Biochemist: This site on TnpV, a Brachybacterium protein, mixes exposed greasy and aromatic side chains with charged and polar ones. How does a small helical binder cover the former without stranding the latter?

The target sequence is: MNKYAQLLKRQWETADPTYVSSLSDPTTHFAQMGERVQDEVQELTPSLEGTDQPGETYLQKVGRLNAARQQAEEIVLAEYQPPSVSPEPDEPEDWDEMSHDEQETWIRQNVPTGEQQDEMLQSLEARRLNRTIVLGASSEPRTDPED

The starting minibinder, 69 residues long, is: SELDELLELALIDMTEDEAFYVLSQYINNELYDELRELEKYIKKDSPFYKIVSKGLEELVEEGYIKEEN

In silico complex, binder last:
């Protein structure tokens, strides 16, 4: 099962577990969806790549081609994802450097109220609890991100 | 394994587009030491060598790998 099939299975199991339970063979169902996504991404990606740029390095071209594939993935996956899945807002570049309170505030301000927001807040709270357990004997490095 | 299969095809006849695709796979998987090792075995008059060699020069220039003396 490819990466698209695994993603779609997880999204559908979350959004509509009754539908997924009604499938006679869920693994095959999502595997076939994943293969269709893969084929459609491969068909769409060339139209998004653009043309070689003057002075473009090989590394810059790899980045451009990767961005085109990622854009194709978003476009194609939107046709197969459950209706309740919203596009995730782009997180700030310094997300990992933000405090828990700053991360929570950003989520509440930038993600619409609903299931996606609840999942992000729940995931953030789980990370906070795990960090507290790990750092229970130490205090100083927790407040100053290394970098 | 898909990357390994592409390496075997490099010994046959490779277009510049195919060679760039292989280079991009090494870059995307951060296989820089492997790419440097591979260059040693590629025929210098092939399109594959030219693309791999230029890719490695860029990786050194950008600081992803160190230049060998």
């Amino acid at each position: 099962m490819n990466k698209y099939a695994q993603l779609l299975k997880r999204q559908w199991e979350t959004a509509d577990p009754t539908y997924v339970s009604s499938l006679s063979d869920p693994t095959t169902h999502f595997a076939q969806m994943g293969e269709r996504v893969q084929d459609e991404v491969q068909e769409l990606t060339p139209s998004l790549e653009g043309t070689d740029q003057p002075g473009e390095t090989y590394l810059q071209k790899v980045g451009r081609l990767n961005a085109a594939r990622q854009q194709a993935e978003e476009i194609v996956l939107a046709e197969y994802q459950p209706p309740s899945v919203s596009p995730e807002p782009d997180e700030p570049e310094d997300w990992d450097e933000m405090s828990h309170d700053e991360q929570e505030t950003w989520i509440r301000q930038n993600v619409p109220t609903g299931e996606q927001q609840d999942e992000m807040l729940q995931s953030l709270e789980a990370r906070r609890l795990n960090r507290t357990i790990v750092l229970g004997a130490s205090s100083e490095p927790r407040t100053d991100p290394e970098d | 394994s898909e990357l390994d299969e592409l390496l075997e095809l490099a010994l046959i006849d490779m277009t510049e587009d195919e060679a760039f695709y292989v280079l991009s796979q090494y870059i995307n998987n951060e296989l820089y030491d492997e790419l440097r090792e591979l260059e040693k075995y590629i025929k210098k008059d092939s399109p594959f060598y030219k693309i791999v060699s230029k890719g490695l020069e860029e990786l050194v220039e950008e600081g992803y790998i160190k230049e060998e003396n």

Structural biologist: It begins by laying its second and fourth helices against target Tyr58, Leu59, Val62 and their neighbours. All structures and binding outcomes here are computed predictions, not measurements. Each mutant is compared with the working design, meaning the best binder so far.

Biochemist: Take Glu58Thr, in the binder's fourth helix. The glutamate lies against target Thr57, Tyr58 and Leu59, hydrogen bonding to the backbone of Tyr58 and Leu59. Is the mutant predicted to bind more tightly or more loosely?

Structural biologist: More loosely, with no reliable pose. Those target residues begin a helix, where backbone NH groups lack partners. Glutamate probably caps them, and threonine is too short to substitute.

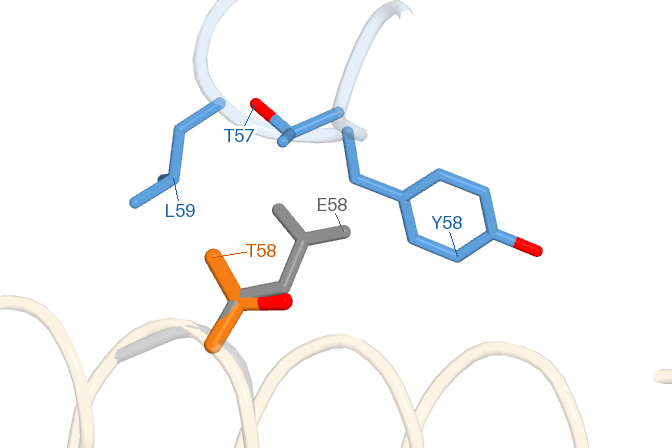
Glu58Thr laid onto the earlier pose near target Thr57, Tyr58 and Leu59, with the old side chain gray, the new one orange and target residues blue. Only one of the repeated predictions is pictured each time, with dashes for its possible hydrogen bonds; the text counts only contacts that most of the models share.

Biochemist: Lys54Phe, on the same helix, replaces a lysine resting against target Tyr58. What is the predicted net effect?

Structural biologist: A loss in binding, and the placement becomes uncertain. A rigid ring may fit beside that tyrosine less easily than a flexible chain.

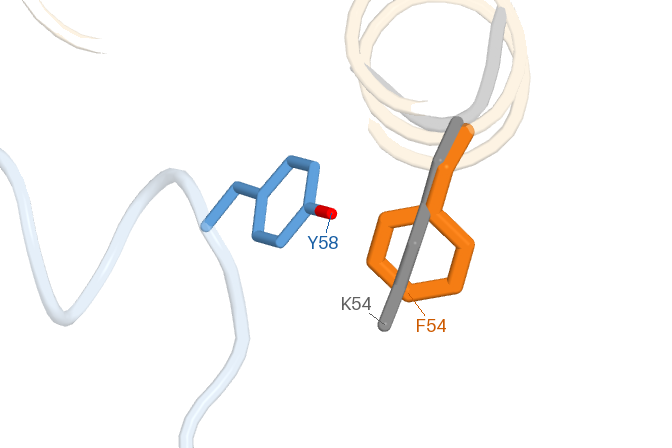
Lys54Phe laid onto the earlier pose beside target Tyr58.

Biochemist: Next is Phe20Val + Leu59Ala. Phe20, in the second helix, covers target Tyr58, Lys61, Val62 and Leu65, while the binder's Leu59 meets the target's Leu59. Is this worth pursuing?

Structural biologist: No, it is predicted to bind worse, without a dependable pose. Both edits remove hydrophobic surface, but their effects can't be separated.

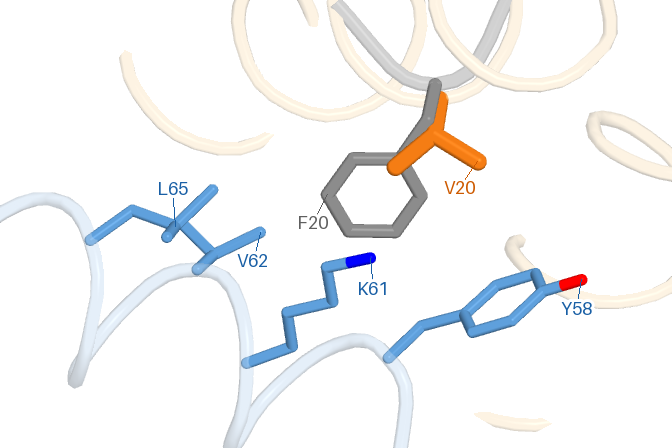
Phe20Val laid onto the earlier pose among target Tyr58, Lys61, Val62 and Leu65.

Biochemist: Phe20Trp + Glu58Lys enlarges the ring on that patch and reverses the charge of the backbone-bonding glutamate. Does it compromise predicted binding?

Structural biologist: Yes, and no convincing arrangement emerges. Lysine's side chain cannot accept hydrogen bonds from backbone NH groups, which could explain the loss, though tryptophan may also contribute.

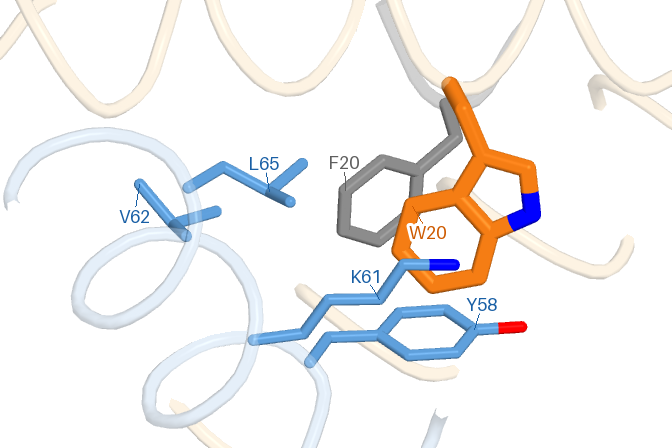
Phe20Trp laid onto the earlier pose among target Tyr58, Lys61, Val62 and Leu65.

Biochemist: Phe20Leu + Leu23Ala alters two second-helix residues that both touch target Tyr58. Does it raise, lower or preserve binding?

Structural biologist: It lowers predicted binding and leaves the docking unclear. Trimming both may uncover too much of the tyrosine, but neither edit can be blamed individually.

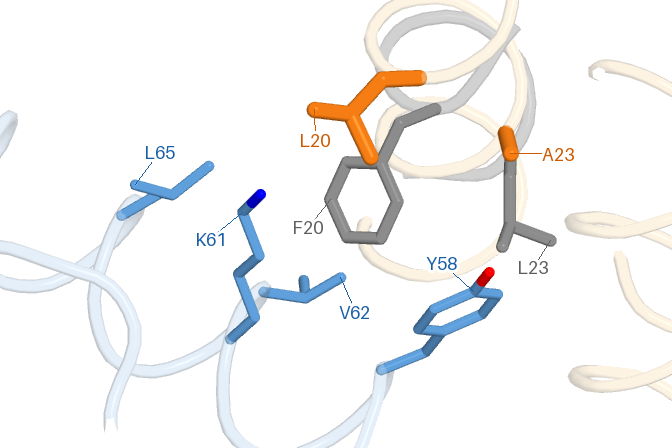
Phe20Leu + Leu23Ala laid onto the earlier pose near target Tyr58, Lys61, Val62 and Leu65.

Biochemist: Glu58Asp shortens the acid that bonds to the backbone of target Tyr58 and Leu59. Would it bind better or worse?

Structural biologist: Worse, by prediction, with no trustworthy pose. The charge is unchanged, so reach seems to matter: one methylene less may leave the carboxylate short of the backbone.

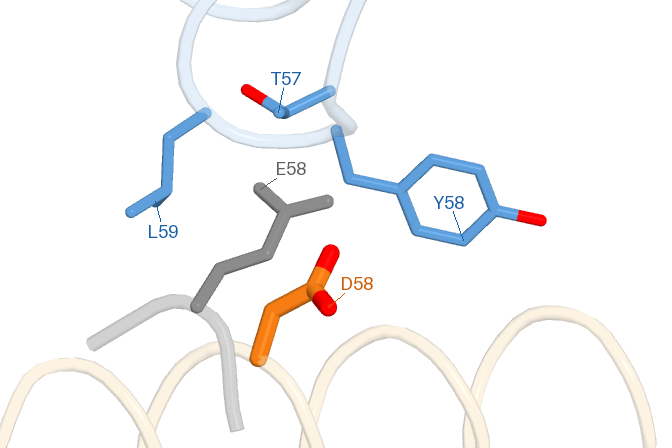
Glu58Asp near target Thr57, Tyr58 and Leu59.

Biochemist: Tyr21Arg changes a second-helix residue with no consistent target contact. Tighter or looser?

Structural biologist: Tighter, the prediction says. Arginine forms a salt bridge with target Glu49, apparently giving a little-used position a charged partner. This becomes the working design.

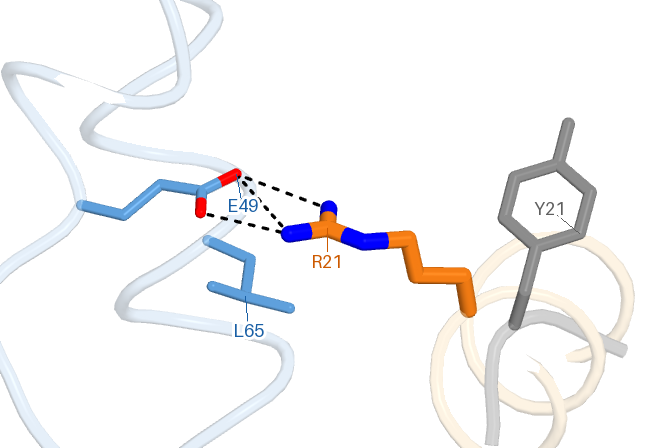
Tyr21Arg with target Glu49 and Leu65.

Biochemist: On that background, Glu58Gly removes the side chain lying along target Thr57, Tyr58 and Leu59. What is the net effect?

Structural biologist: A large predicted loss, and no settled pose. Glycine can supply neither the packing nor the side-chain hydrogen bonds, and its flexibility may also weaken the binder's helix.

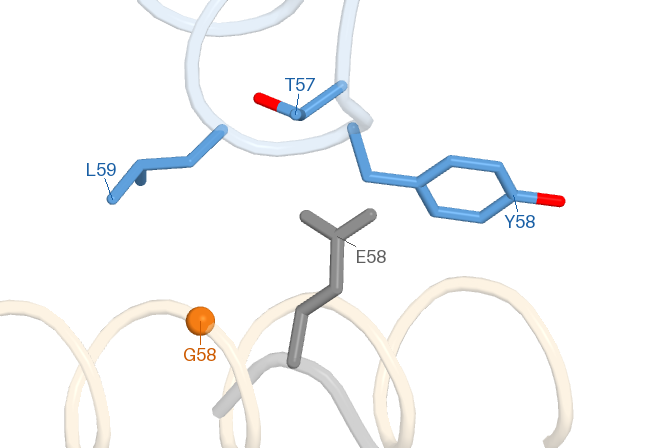
Glu58Gly near target Thr57, Tyr58 and Leu59.

Biochemist: Lys54Arg exchanges the lysine against target Tyr58 for another base. Is it worth pursuing?

Structural biologist: Not for binding, which is predicted to stay about the same. Arginine rests on the tyrosine too, suggesting that either long, flexible cation serves. Lys54 stays.

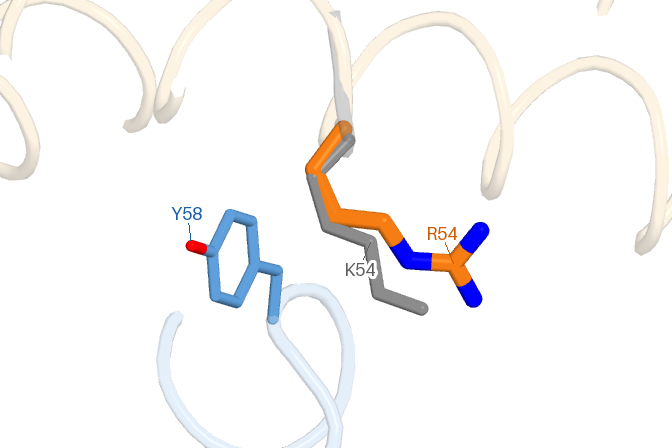
Lys54Arg beside target Tyr58.

Biochemist: Ser24Ala is in the second helix, where the serine now only grazes target Val62 and Leu65. Does it compromise binding?

Structural biologist: No, it is a predicted improvement. Alanine nestles against both, and its backbone hydrogen bonds to target Asn66. Binder Leu23 gains contact with target Val62, and binder Asn28 with Asn66. Meanwhile binder Phe20 leaves target Val62 and Leu65, and binder Ile27 leaves target Leu59. A helix-favoring methyl group probably suits this greasy spot better than a hydroxyl. Ala24 joins Arg21 in the working design.

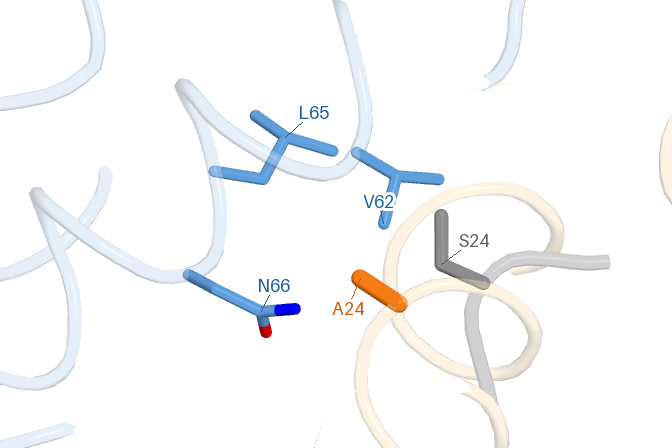
Ser24Ala with target Val62, Leu65 and Asn66.

Biochemist: Arg21Thr replaces the arginine paired with target Glu49. Does that raise, lower or preserve binding?

Structural biologist: It lowers predicted binding sharply. Threonine finds no lasting partner, and binder Ala24 loses its contacts with target Leu65 and Asn66. Binder Phe20 and Ile27 regain target Leu65 and Leu59 respectively, but evidently that doesn't compensate. The salt bridge may help position the whole helix.

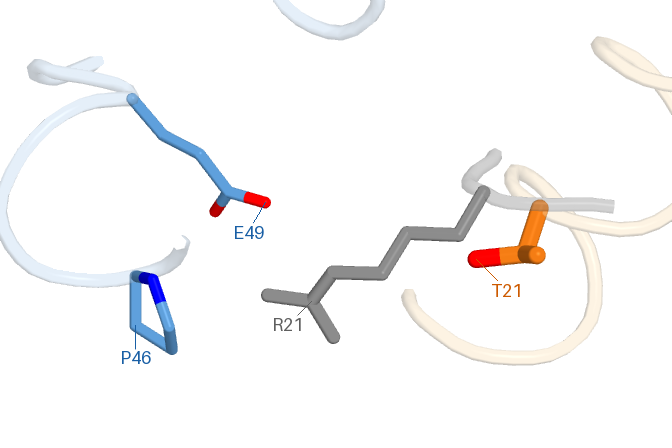
Arg21Thr near target Pro46 and Glu49.

Biochemist: Asn28Asp puts a charge on the second-helix residue that leans on target Asn66. Better or worse?

Structural biologist: Neither; predicted binding is about the same. Aspartate keeps that contact, and adds a salt bridge to target Arg69 and a hydrogen bond to target Gln70. The cost of taking water away from these groups may cancel the benefit. Asn28 stays.

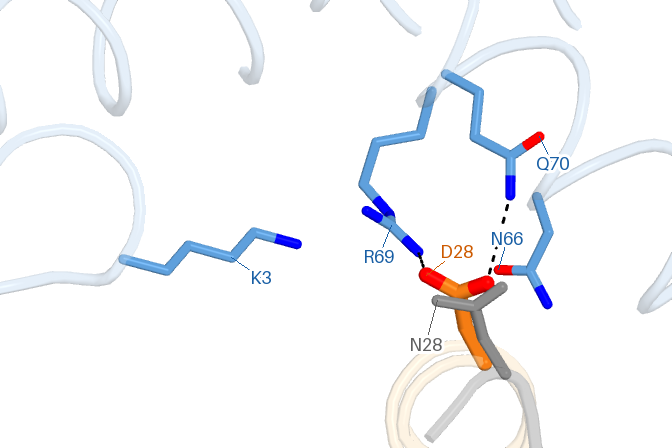
Asn28Asp with target Lys3, Asn66, Arg69 and Gln70.

Biochemist: Arg21Lys + Lys54Ala changes both the partner of target Glu49 and the lysine on target Tyr58. Tighter or looser?

Structural biologist: Looser, as modelled. Lys21 hardly reaches Glu49, while Ala54 still touches Tyr58, and binder Asp17 gains a salt bridge with target Lys61. Losing arginine's reach and broad guanidinium group is a plausible cause, although the alanine could share responsibility.

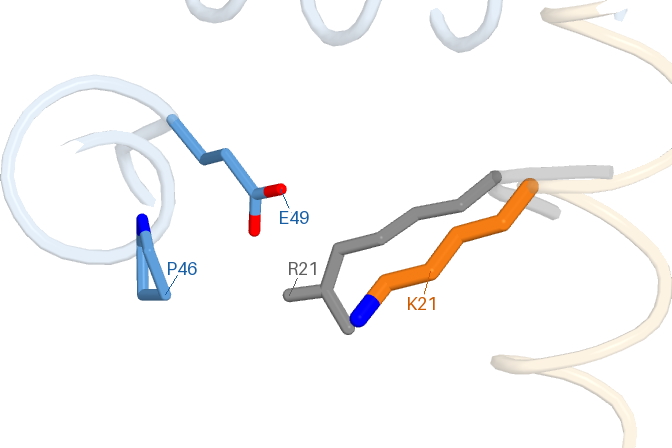
Arg21Lys near target Pro46 and Glu49.

Biochemist: Now Phe20Val + Ile51Val. Phe20 currently contacts target Tyr58 and Lys61, and Ile51, in the fourth helix, also meets Tyr58. What is the net effect?

Structural biologist: A predicted gain. Both valines keep those partners, and the binder shifts. Its Glu16 now lies against target Tyr58 and hydrogen bonds to it. In exchange, binder Asp17 approaches the like-charged target Asp52, Ala24 loses target Leu65 and Asn66, and binder Asn28 no longer packs against Asn66. Smaller side chains may let the binder reseat around the tyrosine, but neither edit earns the credit alone. Phe20Val also appeared in a losing mutant, with Leu59Ala on an earlier background, so context seems to matter. Both valines enter the working design.

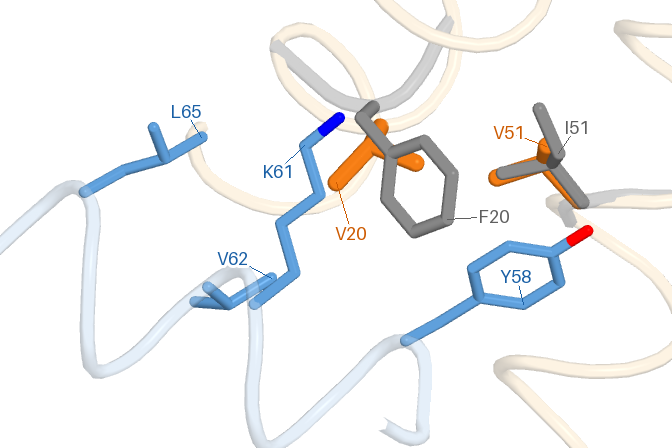
Phe20Val + Ile51Val, with the old binder laid onto the new pose near target Tyr58, Lys61, Val62 and Leu65.

Biochemist: Glu8Arg reverses a charge in the first helix, where the glutamate has no regular contact with the target. Worth pursuing?

Structural biologist: Not for binding, as the prediction is essentially unchanged. The pose moves, but arginine finds no stable partner either, presumably being too far from the interface. Glu8 stays.

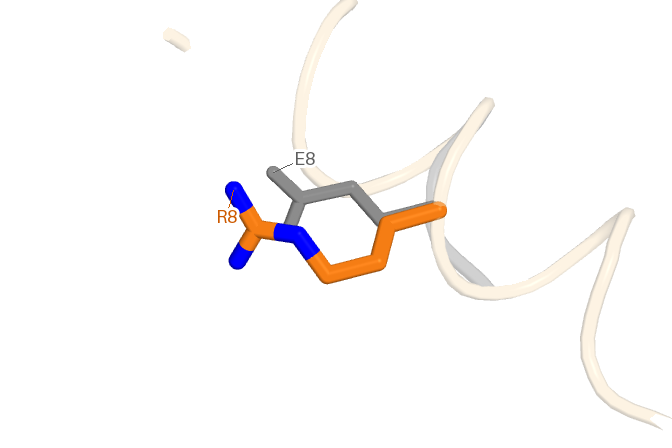
Glu8Arg, with the old binder laid onto the new pose and no target residue close enough to draw.

Biochemist: Glu62Ile puts a hydrophobic side chain in the fourth helix, where glutamate touches target Leu59. Does it compromise binding?

Structural biologist: No, it roughly matches the working design's predicted binding. Isoleucine also meets that leucine, while the pose shifts and binder Glu58 loses contact with target Thr57. Glutamate's methylene groups may already provide enough packing, so Glu62 stays.

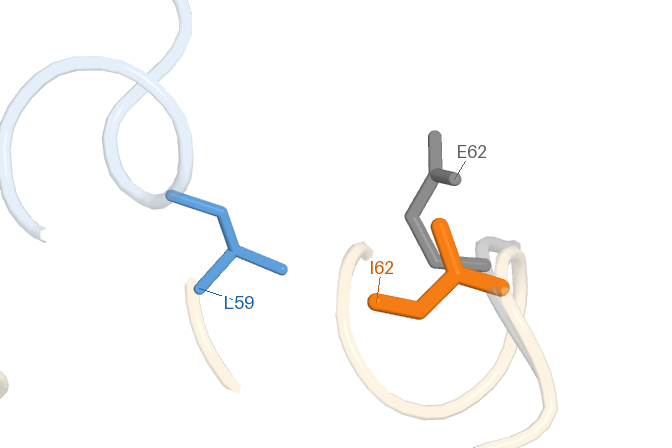
Glu62Ile beside target Leu59.

Biochemist: Which design comes out best overall?

Structural biologist: The one carrying Phe20Val + Tyr21Arg + Ser24Ala + Ile51Val. It is predicted to bind far better than the starting design, with a confidently modelled interface.

Its sequence is: SELDELLELALIDMTEDEAVRVLAQYINNELYDELRELEKYIKKDSPFYKVVSKGLEELVEEGYIKEEN

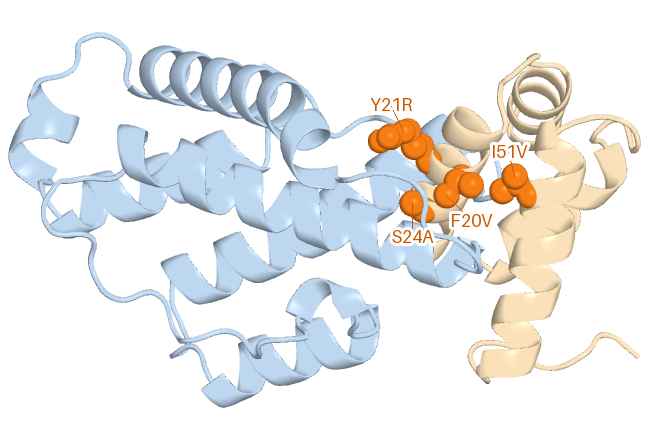
The whole final complex, with the target pale blue, the binder pale orange and side chains that differ from the start shown as orange spheres.

Biochemist: So what does this target want from a binder?

Structural biologist: The predictions favor a snug hydrophobic fit between polar anchors. One anchor is binder Glu58, whose length and carboxylate appear suited to the backbone of target Tyr58 and Leu59. The other is binder Arg21, which pairs with target Glu49 and, in the best design, lies against target Leu65.

Between them, the models favor alanine at binder position 24, joining Leu23 against target Val62. Around target Tyr58 they favor valines at 20 and 51 as a pair, with lysine or arginine at 54 and a hydrogen bond from binder Glu16. The binder's Leu59 and Glu62 cover the target's Leu59. At the edges, binder Asn28 hydrogen bonds to target Asn66, and binder Asp17 pairs with target Lys61 despite sitting near target Asp52.

The predictions argue against shortening or replacing binder Glu58, giving up Arg21, or putting phenylalanine at 54. They also advise caution about shrinking binder Leu23 or Leu59, although those were only changed alongside position 20. Extra charge at 28, extra hydrophobicity at 62 and a charge reversal at 8 bring no predicted benefit.